The starting design is a 76-residue minibinder that rests against acetylglutamate kinase from Bacteroidota, using mainly three strands and their neighbouring loops.

Target, possibly one domain of the enzyme: MKKLTIVKVGGKVIDEASALNAFLKSFSTLEGEKILIHGGGKIASDFGKKLGVEPKMIDGRRITDAETIDLVTMVYGGLVSKRIVSKLQALKVNAIGLTGADANVIPATKRPIGAIDYGFVGDVKPENINTEILKKLIDSGLIPVLAPLTHDGEGHMLNTNADTIAASVAAALAQQFEVKLIYCFEQPGVLSDFENKLVISEIKRAEVAGLKESGVINEGMLPKMDCALLALTHGAKSVRIGSFENLSALANDQSGTLISN

Starting design: MKDYFKIFYDNEVVYIYAKSKNKKILKLLKEFAKKLGLPFTDGTIMGSILRDFTESEIKLAKKIQKEIGNKEEIVL

Predicted structure:
């Protein structure tokens, strides 16, 4: 099977031009087939203020109402996606920017209304991802750049967690590719010792509960761990978490935290 | 180690990393951790939350950043 590197990036990289330029230069040097998934950053909130789109919060959590889904579609699927694509083209990487709606690549279902109605938020299943079109794009020499947006097949765009998209795409393509999944954020990995910046080299599935009890992993990190384990369960070769500044080392198994069964 | 205060946002998660030995800053960090519902152990916050900060949390974060004097740290 061909090797495929799937990289998810967000946060500071999306919001800061110098960080984005440096990250994309590193991404362009990765050998072989690759996919980039990006988060939305804070740009959508800034544009929301300028456009008079009021943020809606229930119990401290953001709601994606009709105005908000239009806003994030313009920002994530337009501005951020095409900014990344144009910069990659300047680096001679033949990128194609896609939402999950484009070529029906990532269909989703609107999250059911439970205690909270999150609005236009999508849930993704790996078996529903259209891997045939992704493979055709890759085989044509294109580098997919996936925005954190999906669709319900009923004409509605859905805001969808970028870590979930990355894990689901990795899970879906693991049957056709030898997949490495890399989650980039602003720490060199999962830290066991903050004062000395000591990175845990490997976290096994069985260790996650103990790390939660000790406080090394807390509520905000658990969804990212769940995503990593989902990808591994579906046959991804490896999942790593580390610094967006160390992408080449992460891709070469020389940095970050390896997540394993 | 120097006083440290870094807050960053990734994929709807807010990550908080802070440490100090300074008594004034320690009082502020203890209050901050309590507001966030995060552990505060040995002068350290190492945590994450699945929500945005409230206005009072933002004000306290800005106060901590000013007291530490490290403008290289990003505060939400």
């Amino acid at each position: 099977m061909k090797k495929l590197t799937i990289v998810k990036v967000g946060g500071k990289v999306i919001d800061e031009a110098s960080a984005l330029n440096a990250f994309l230069k590193s991404f362009s040097t990765l050998e072989g087939e690759k996919i980039l998934i990006h988060g939305g950053g804070k740009i959508a909130s800034d544009f929301g203020k300028k456009l008079g789109v009021e943020p809606k919060m229930i119990d401290g959590r953001r709601i994606t109402d009709a105005e908000t889904i239009d806003l994030v579609t313009m920002v994530y699927g337009g501005l951020v996606s095409k900014r990344i694509v144009s910069k990659l083209q300047a680096l001679k990487v033949n990128a194609i920017g896609l939402t999950g709606a484009d070529a029906n690549v990532i269909p989703a279902t609107k999250r059911p209304i439970g205690a909270i109605d999150y609005g236009f938020v999508g849930d993704v299943k790996p078996e529903n991802i259209n891997t045939e079109i992704l493979k055709k794009l890759i085989d044509s020499g294109l580098i997919p750049v996936l925005a954190p947006l999906t669709h319900d097949g009923e004409g509605h765009m859905l805001n969808t967690n970028a870590d979930t998209i990355a894990a689901s795409v990795a899970a879906a393509l693991a049957q056709q590719f030898e997949v490495k999944l890399i989650y980039c954020f602003e720490q060199p990995g999962v830290l066991s010792d903050f004062e000395n910046k000591l990175v845990i080299s490997e976290i096994k599935r069985a260790e996650v509960a103990g790390l939660k009890e000790s406080g090394v992993i807390n509520e905000g990190m658990l969804p990212k761990m769940d995503c990593a384990l989902l990808a591994l369960t579906h046959g991804a070769k490896s999942v790593r978490i580390g610094s967006f500044e160390n992408l080449s080392a992460l891709a070469n198994d020389q940095s970050g935290t390896l997540i394993s069964n | 180690m120097k006083d440290y205060f870094k807050i960053f946002y990734d994929n709807e998660v807010v990550y908080i990393y802070a440490k100090s030995k300074n008594k004034k800053i320690l009082k502020l960090l203890k209050e901050f951790a309590k507001k966030l519902g995060l552990p505060f152990t040995d002068g350290t916050i190492m945590g994450s939350i699945l929500r945005d900060f409230t206005e009072s949390e933002i004000k306290l974060a800005k106060k901590i950043q000013k007291e530490i004097g490290n403008k290289e740290e990003i505060v939400l």

On the binder's first strand, Phe8 lies against target residues Phe185, Glu186 and Gln187, and Asp10 forms salt bridges with the target's Lys8 and Lys224. Binder residues Tyr4 and Tyr17 meet the target's Phe194, while the third strand and following loop run past its Asn218 and Gly220. All structures and binding effects described here are computed, not measured.

## Design 1: position 8

Problem: Is p.Phe8Trp predicted to improve complementarity with the target?

Solution: No, predicted binding worsens greatly. The binder's Phe8 fits against target residues Phe185, Glu186 and Gln187, but with tryptophan no reliable pose emerges. The larger ring may not fit there.

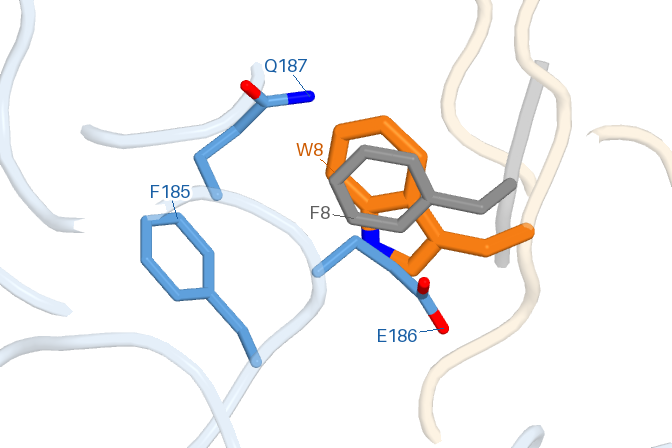
The p.Phe8Trp edit beside target Phe185, Glu186 and Gln187, with the old side chain gray, the new one orange and target residues blue. These views use one predicted model apiece and draw its polar contacts as dashes; the text goes by what most predictions agree on, which may be fewer bonds.

## Design 2: position 50

Problem: Would you expect p.Leu50Phe to push affinity up or down?

Solution: Up, in the prediction. In this binder loop, leucine touches only the target's Gly220, whereas phenylalanine also reaches Arg61 and Glu219. Its broad ring probably covers more surface. This becomes the running best.

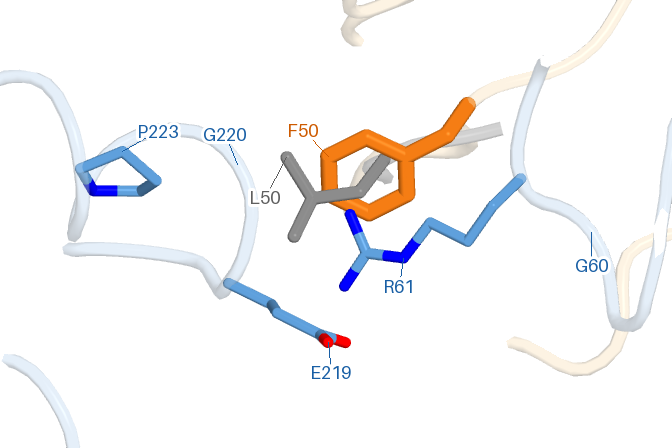
The p.Leu50Phe edit near target Arg61, Glu219 and Gly220.

## Design 3: positions 17 and 50

Problem: Is the variant with p.Tyr17Glu and p.Phe50Met predicted to bind more tightly than the running best?

Solution: No, far less tightly, and without a dependable pose. The binder gives up Tyr17, which contacts the target's Phe194 and hydrogen-bonds to its Asn218, along with the Phe50 ring. Either loss could be responsible.

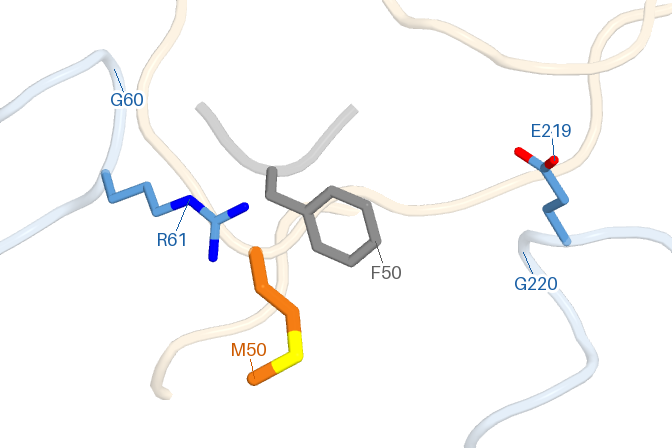
The p.Phe50Met edit near target Arg61, Glu219 and Gly220.

## Design 4: position 48

Problem: Does p.Ser48Glu leave predicted affinity intact?

Solution: No, it drops. The binder's third-strand Ser48 hydrogen-bonds to the target's Asn218 and Gly220 backbone. Glutamate keeps only the latter bond and brings negative charge close to the target's Glu219, which probably repels it.

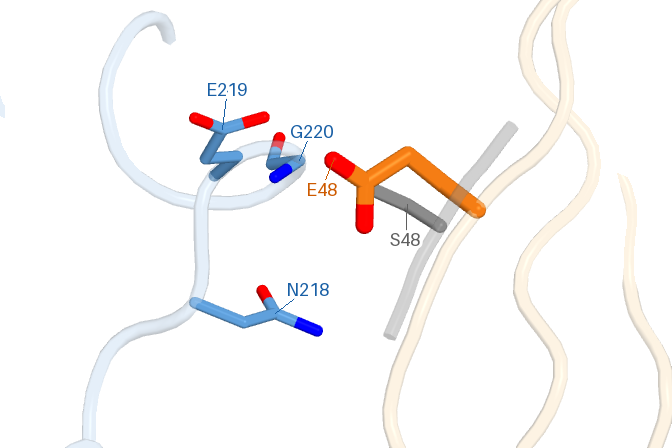
The p.Ser48Glu edit beside target Asn218, Glu219 and Gly220.

## Design 5: positions 46 and 52

Problem: Do p.Met46Phe and p.Asp52Gly improve the modelled fit?

Solution: No, predicted binding is much worse, with no trustworthy pose. In the running best, Met46 lies against the target's Phe194 and Val216, while binder Asp52 only grazes the surface. A rigid ring could crowd the first site, or glycine could loosen the binder's loop; the effects cannot be separated.

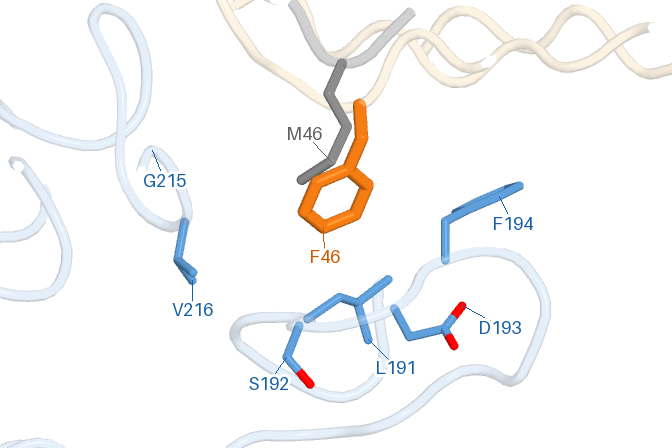
The p.Met46Phe edit near target Phe194, Gly215 and Val216.

## Design 6: position 17

Problem: In your opinion, does p.Tyr17Leu raise or lower affinity?

Solution: It lowers predicted affinity. Leucine on the binder's second strand still touches the target's Phe194 but cannot make tyrosine's hydrogen bond to target Asn218. The missing hydroxyl, the missing ring or both may matter.

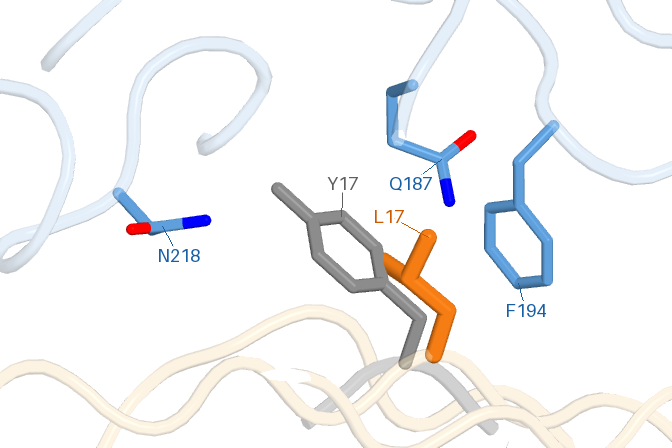
The p.Tyr17Leu edit among target Gln187, Phe194 and Asn218.

## Design 7: position 76

Problem: Does the p.Leu76Tyr variant bind more tightly than the running best in the model?

Solution: Yes, more tightly. The binder's terminal leucine just brushes the target's Lys42, and tyrosine makes no lasting contact, so local contacts do not explain the gain. Elsewhere, binder Asp10 gains a hydrogen bond to the target's Gly11 backbone, while binder Phe50 loses touch with target Glu219 and Gly220. The edit joins Phe50 in the running best.

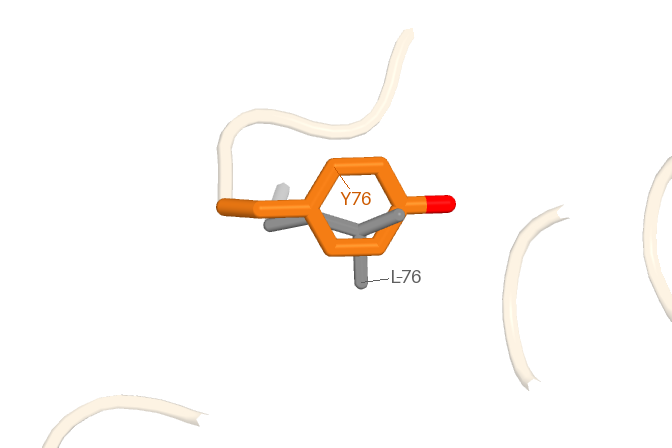
The p.Leu76Tyr edit, with no target residue close enough to draw.

## Design 8: position 15

Problem: Is computed affinity preserved after p.Tyr15Trp?

Solution: No, it falls. The binder's second-strand Tyr15 now lies against target Asn218, Gly220 and Met221 and hydrogen-bonds to the Gly220 backbone. Tryptophan keeps that packing and adds target Phe185, but loses the bond, which may be the cost in this setting.

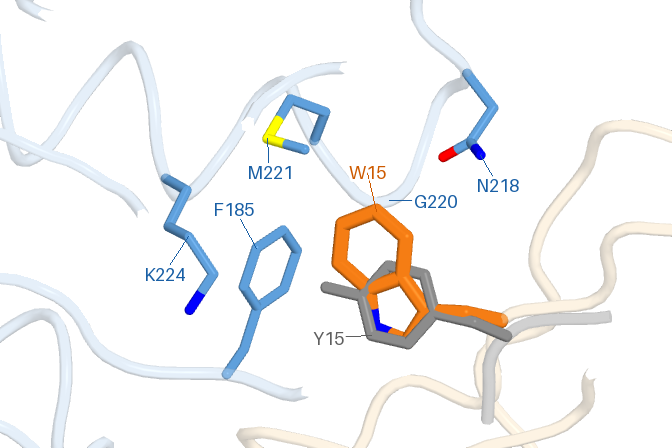
The p.Tyr15Trp edit among target Phe185, Asn218, Gly220 and Met221.

## Design 9: position 15

Problem: Is p.Tyr15Gln expected to complement the target better?

Solution: No, predicted binding worsens sharply. Glutamine hydrogen-bonds to the target's Asn218 but gives up tyrosine's packing and its bond to the target's Gly220 backbone. A polar contact apparently cannot replace the ring.

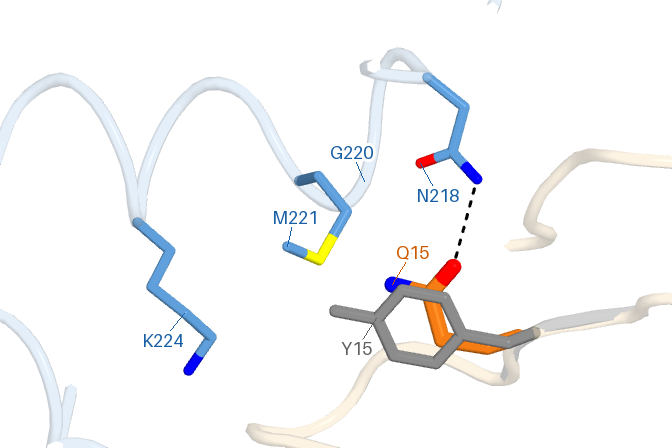
The p.Tyr15Gln edit near target Asn218, Gly220 and Met221.

## Design 10: positions 4 and 8

Problem: Which way do you think p.Tyr4Trp and p.Phe8Ser move affinity?

Solution: Far down, by prediction. Binder Trp4 touches the target's Phe194 as tyrosine does, but binder Ser8 retains only target Glu186, losing Phe185 and Gln187. That lost coverage is a plausible cause, though neither edit is isolated.

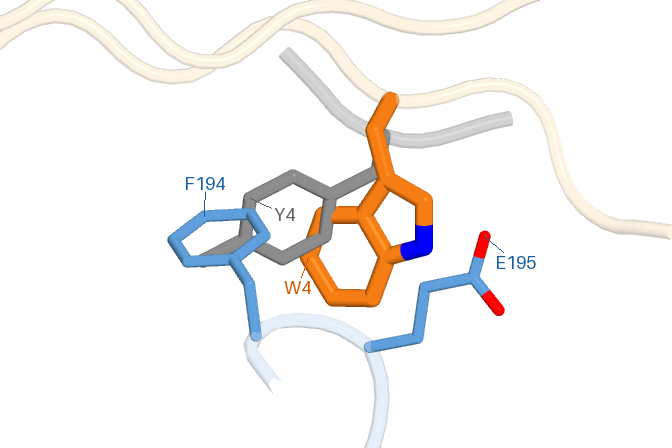
The p.Tyr4Trp edit beside target Phe194 and Glu195.

## Design 11: position 62

Problem: Is the p.Lys62Glu variant predicted to hold the target more tightly than the running best?

Solution: No, less tightly. Neither side chain at this position in the binder's second helix makes a stable target contact. Binder Asp10 loses its bond to the target's Gly11, but the contacts do not show why a distant charge reversal would cause this.

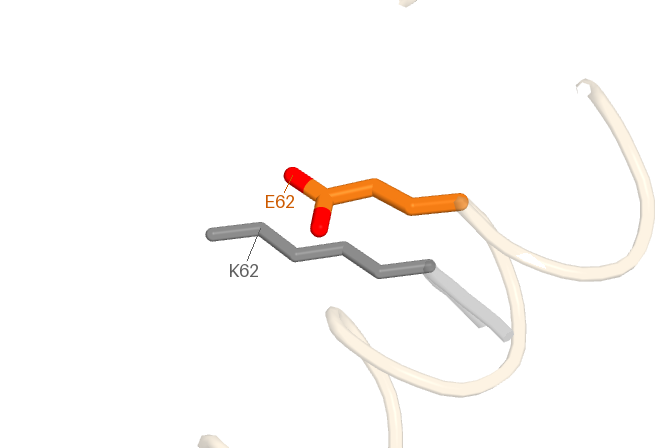
The p.Lys62Glu edit, with no target residue near enough to show.

## Design 12: position 10

Problem: Does p.Asp10Asn leave modelled affinity intact?

Solution: No, it drops steeply, and no credible pose remains. Asparagine is similar in size to aspartate but cannot form its salt bridges with the target's Lys8 and Lys224. The negative charge seems essential, despite the target's nearby Asp163.

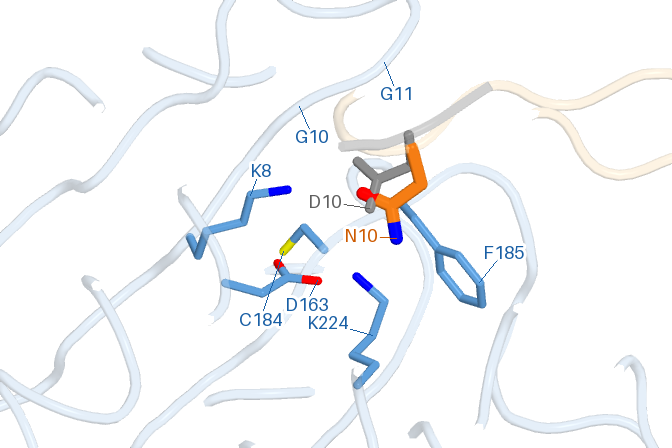
The p.Asp10Asn variant laid onto the earlier design's pose, near target Lys8, Gly11, Asp163 and Lys224.

## Design 13: positions 15 and 18

Problem: Do p.Tyr15Met and p.Ala18Ile improve predicted complementarity?

Solution: No, predicted binding is far worse. The pose shifts, and binder Met15 meets target Glu219, Leu222 and Pro223 instead of tyrosine's partners. Binder Ile18 loses alanine's faint contact with the target's Phe194, and binder Tyr9 loses its hydrogen bond to target Asp15. Either edit could drive the shift.

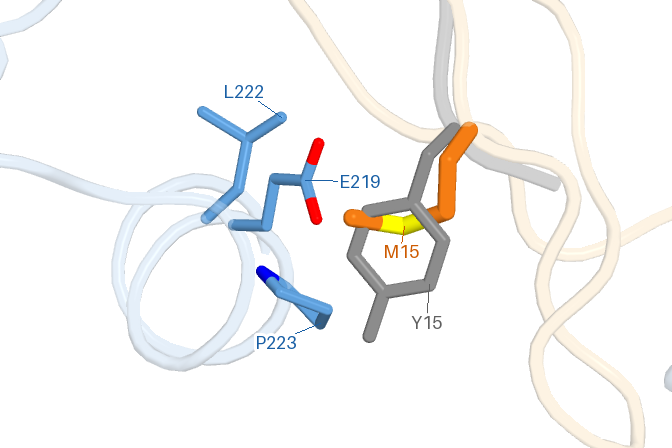
The p.Tyr15Met edit, with the old binder laid onto the new pose, near target Glu219, Leu222 and Pro223.

## Design 14: positions 15 and 46

Problem: What is your view: do p.Tyr15Trp and p.Met46Asn send affinity up or down?

Solution: Up, according to the model. Binder Trp15 keeps a ring against target Asn218, Gly220 and Met221. Binder Asn46 trades methionine's packing on target Phe194 and Val216 through Asn218 for hydrogen bonds to the Gly215 backbone and Asn218. Because Trp15 alone fares worse in design 8, Asn46 makes the difference here, probably through those bonds, although it is untested with Tyr15. Both edits enter the running best.

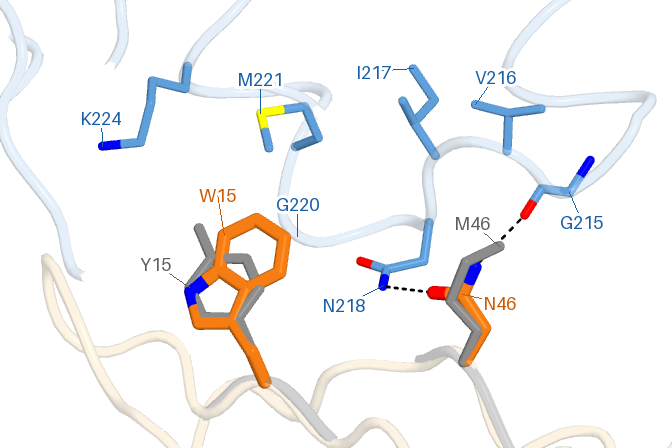
The p.Tyr15Trp and p.Met46Asn edits near target Gly215, Asn218, Gly220 and Met221.

## Design 15: position 4

Problem: Is the p.Tyr4His variant computed to bind more tightly than the running best?

Solution: No, far less tightly, with no convincing pose. The binder's Tyr4 rests on the target's Phe194 and Glu195, and histidine's smaller, more polar ring may cover them poorly.

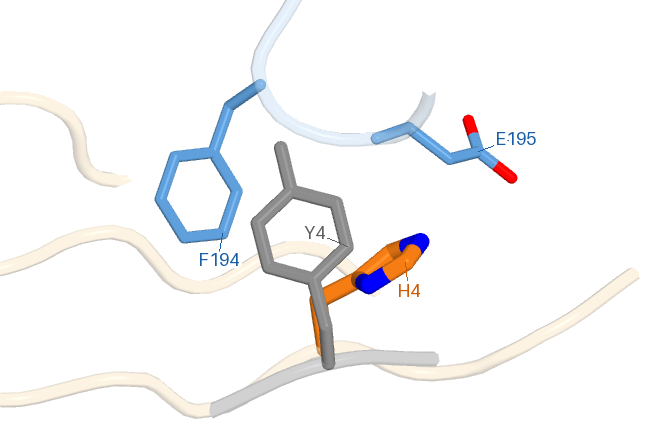
The p.Tyr4His variant laid onto the earlier design's pose, beside target Phe194 and Glu195.

## What the target wants

Design 14 is the overall best, carrying p.Tyr15Trp, p.Met46Asn, p.Leu50Phe and p.Leu76Tyr. Its interface is confidently modelled, and its predicted binding is far better than the starting design's.

Final design: MKDYFKIFYDNEVVWIYAKSKNKKILKLLKEFAKKLGLPFTDGTINGSIFRDFTESEIKLAKKIQKEIGNKEEIVY

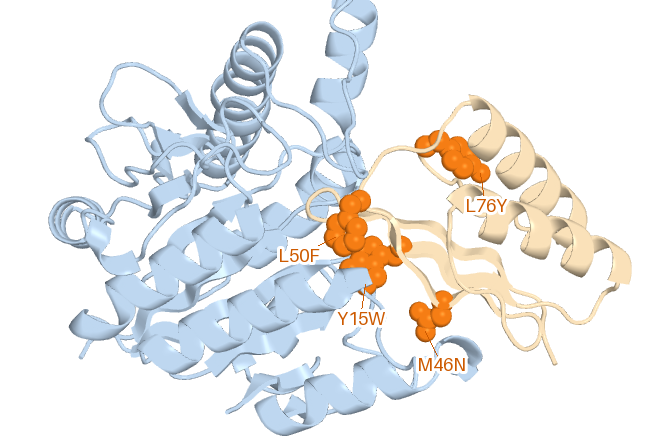
The whole final complex, with the target pale blue, the binder pale orange and side chains that differ from the start as orange spheres.

The predictions favor a negative charge at binder position 10, facing the target's Lys8 and Lys224, supported by aromatic packing. They favor the binder's Phe8 against target Phe185 through Gln187, its Tyr4 and Tyr17 against target Phe194, and its Phe50 near target Arg61, Glu219 and Gly220.

Around the target's Asn218, they favor an aromatic ring at binder position 15 and small hydrogen-bonding side chains at 46 and 48, with Trp15 succeeding only alongside Asn46. The binder's Tyr76 and Lys62 are also preferred, for reasons their contacts do not reveal.

The predictions argue against neutralizing binder Asp10, enlarging binder Phe8, placing an acid beside the target's Glu219, or replacing the binder's tyrosines at 4, 15 and 17 with smaller side chains.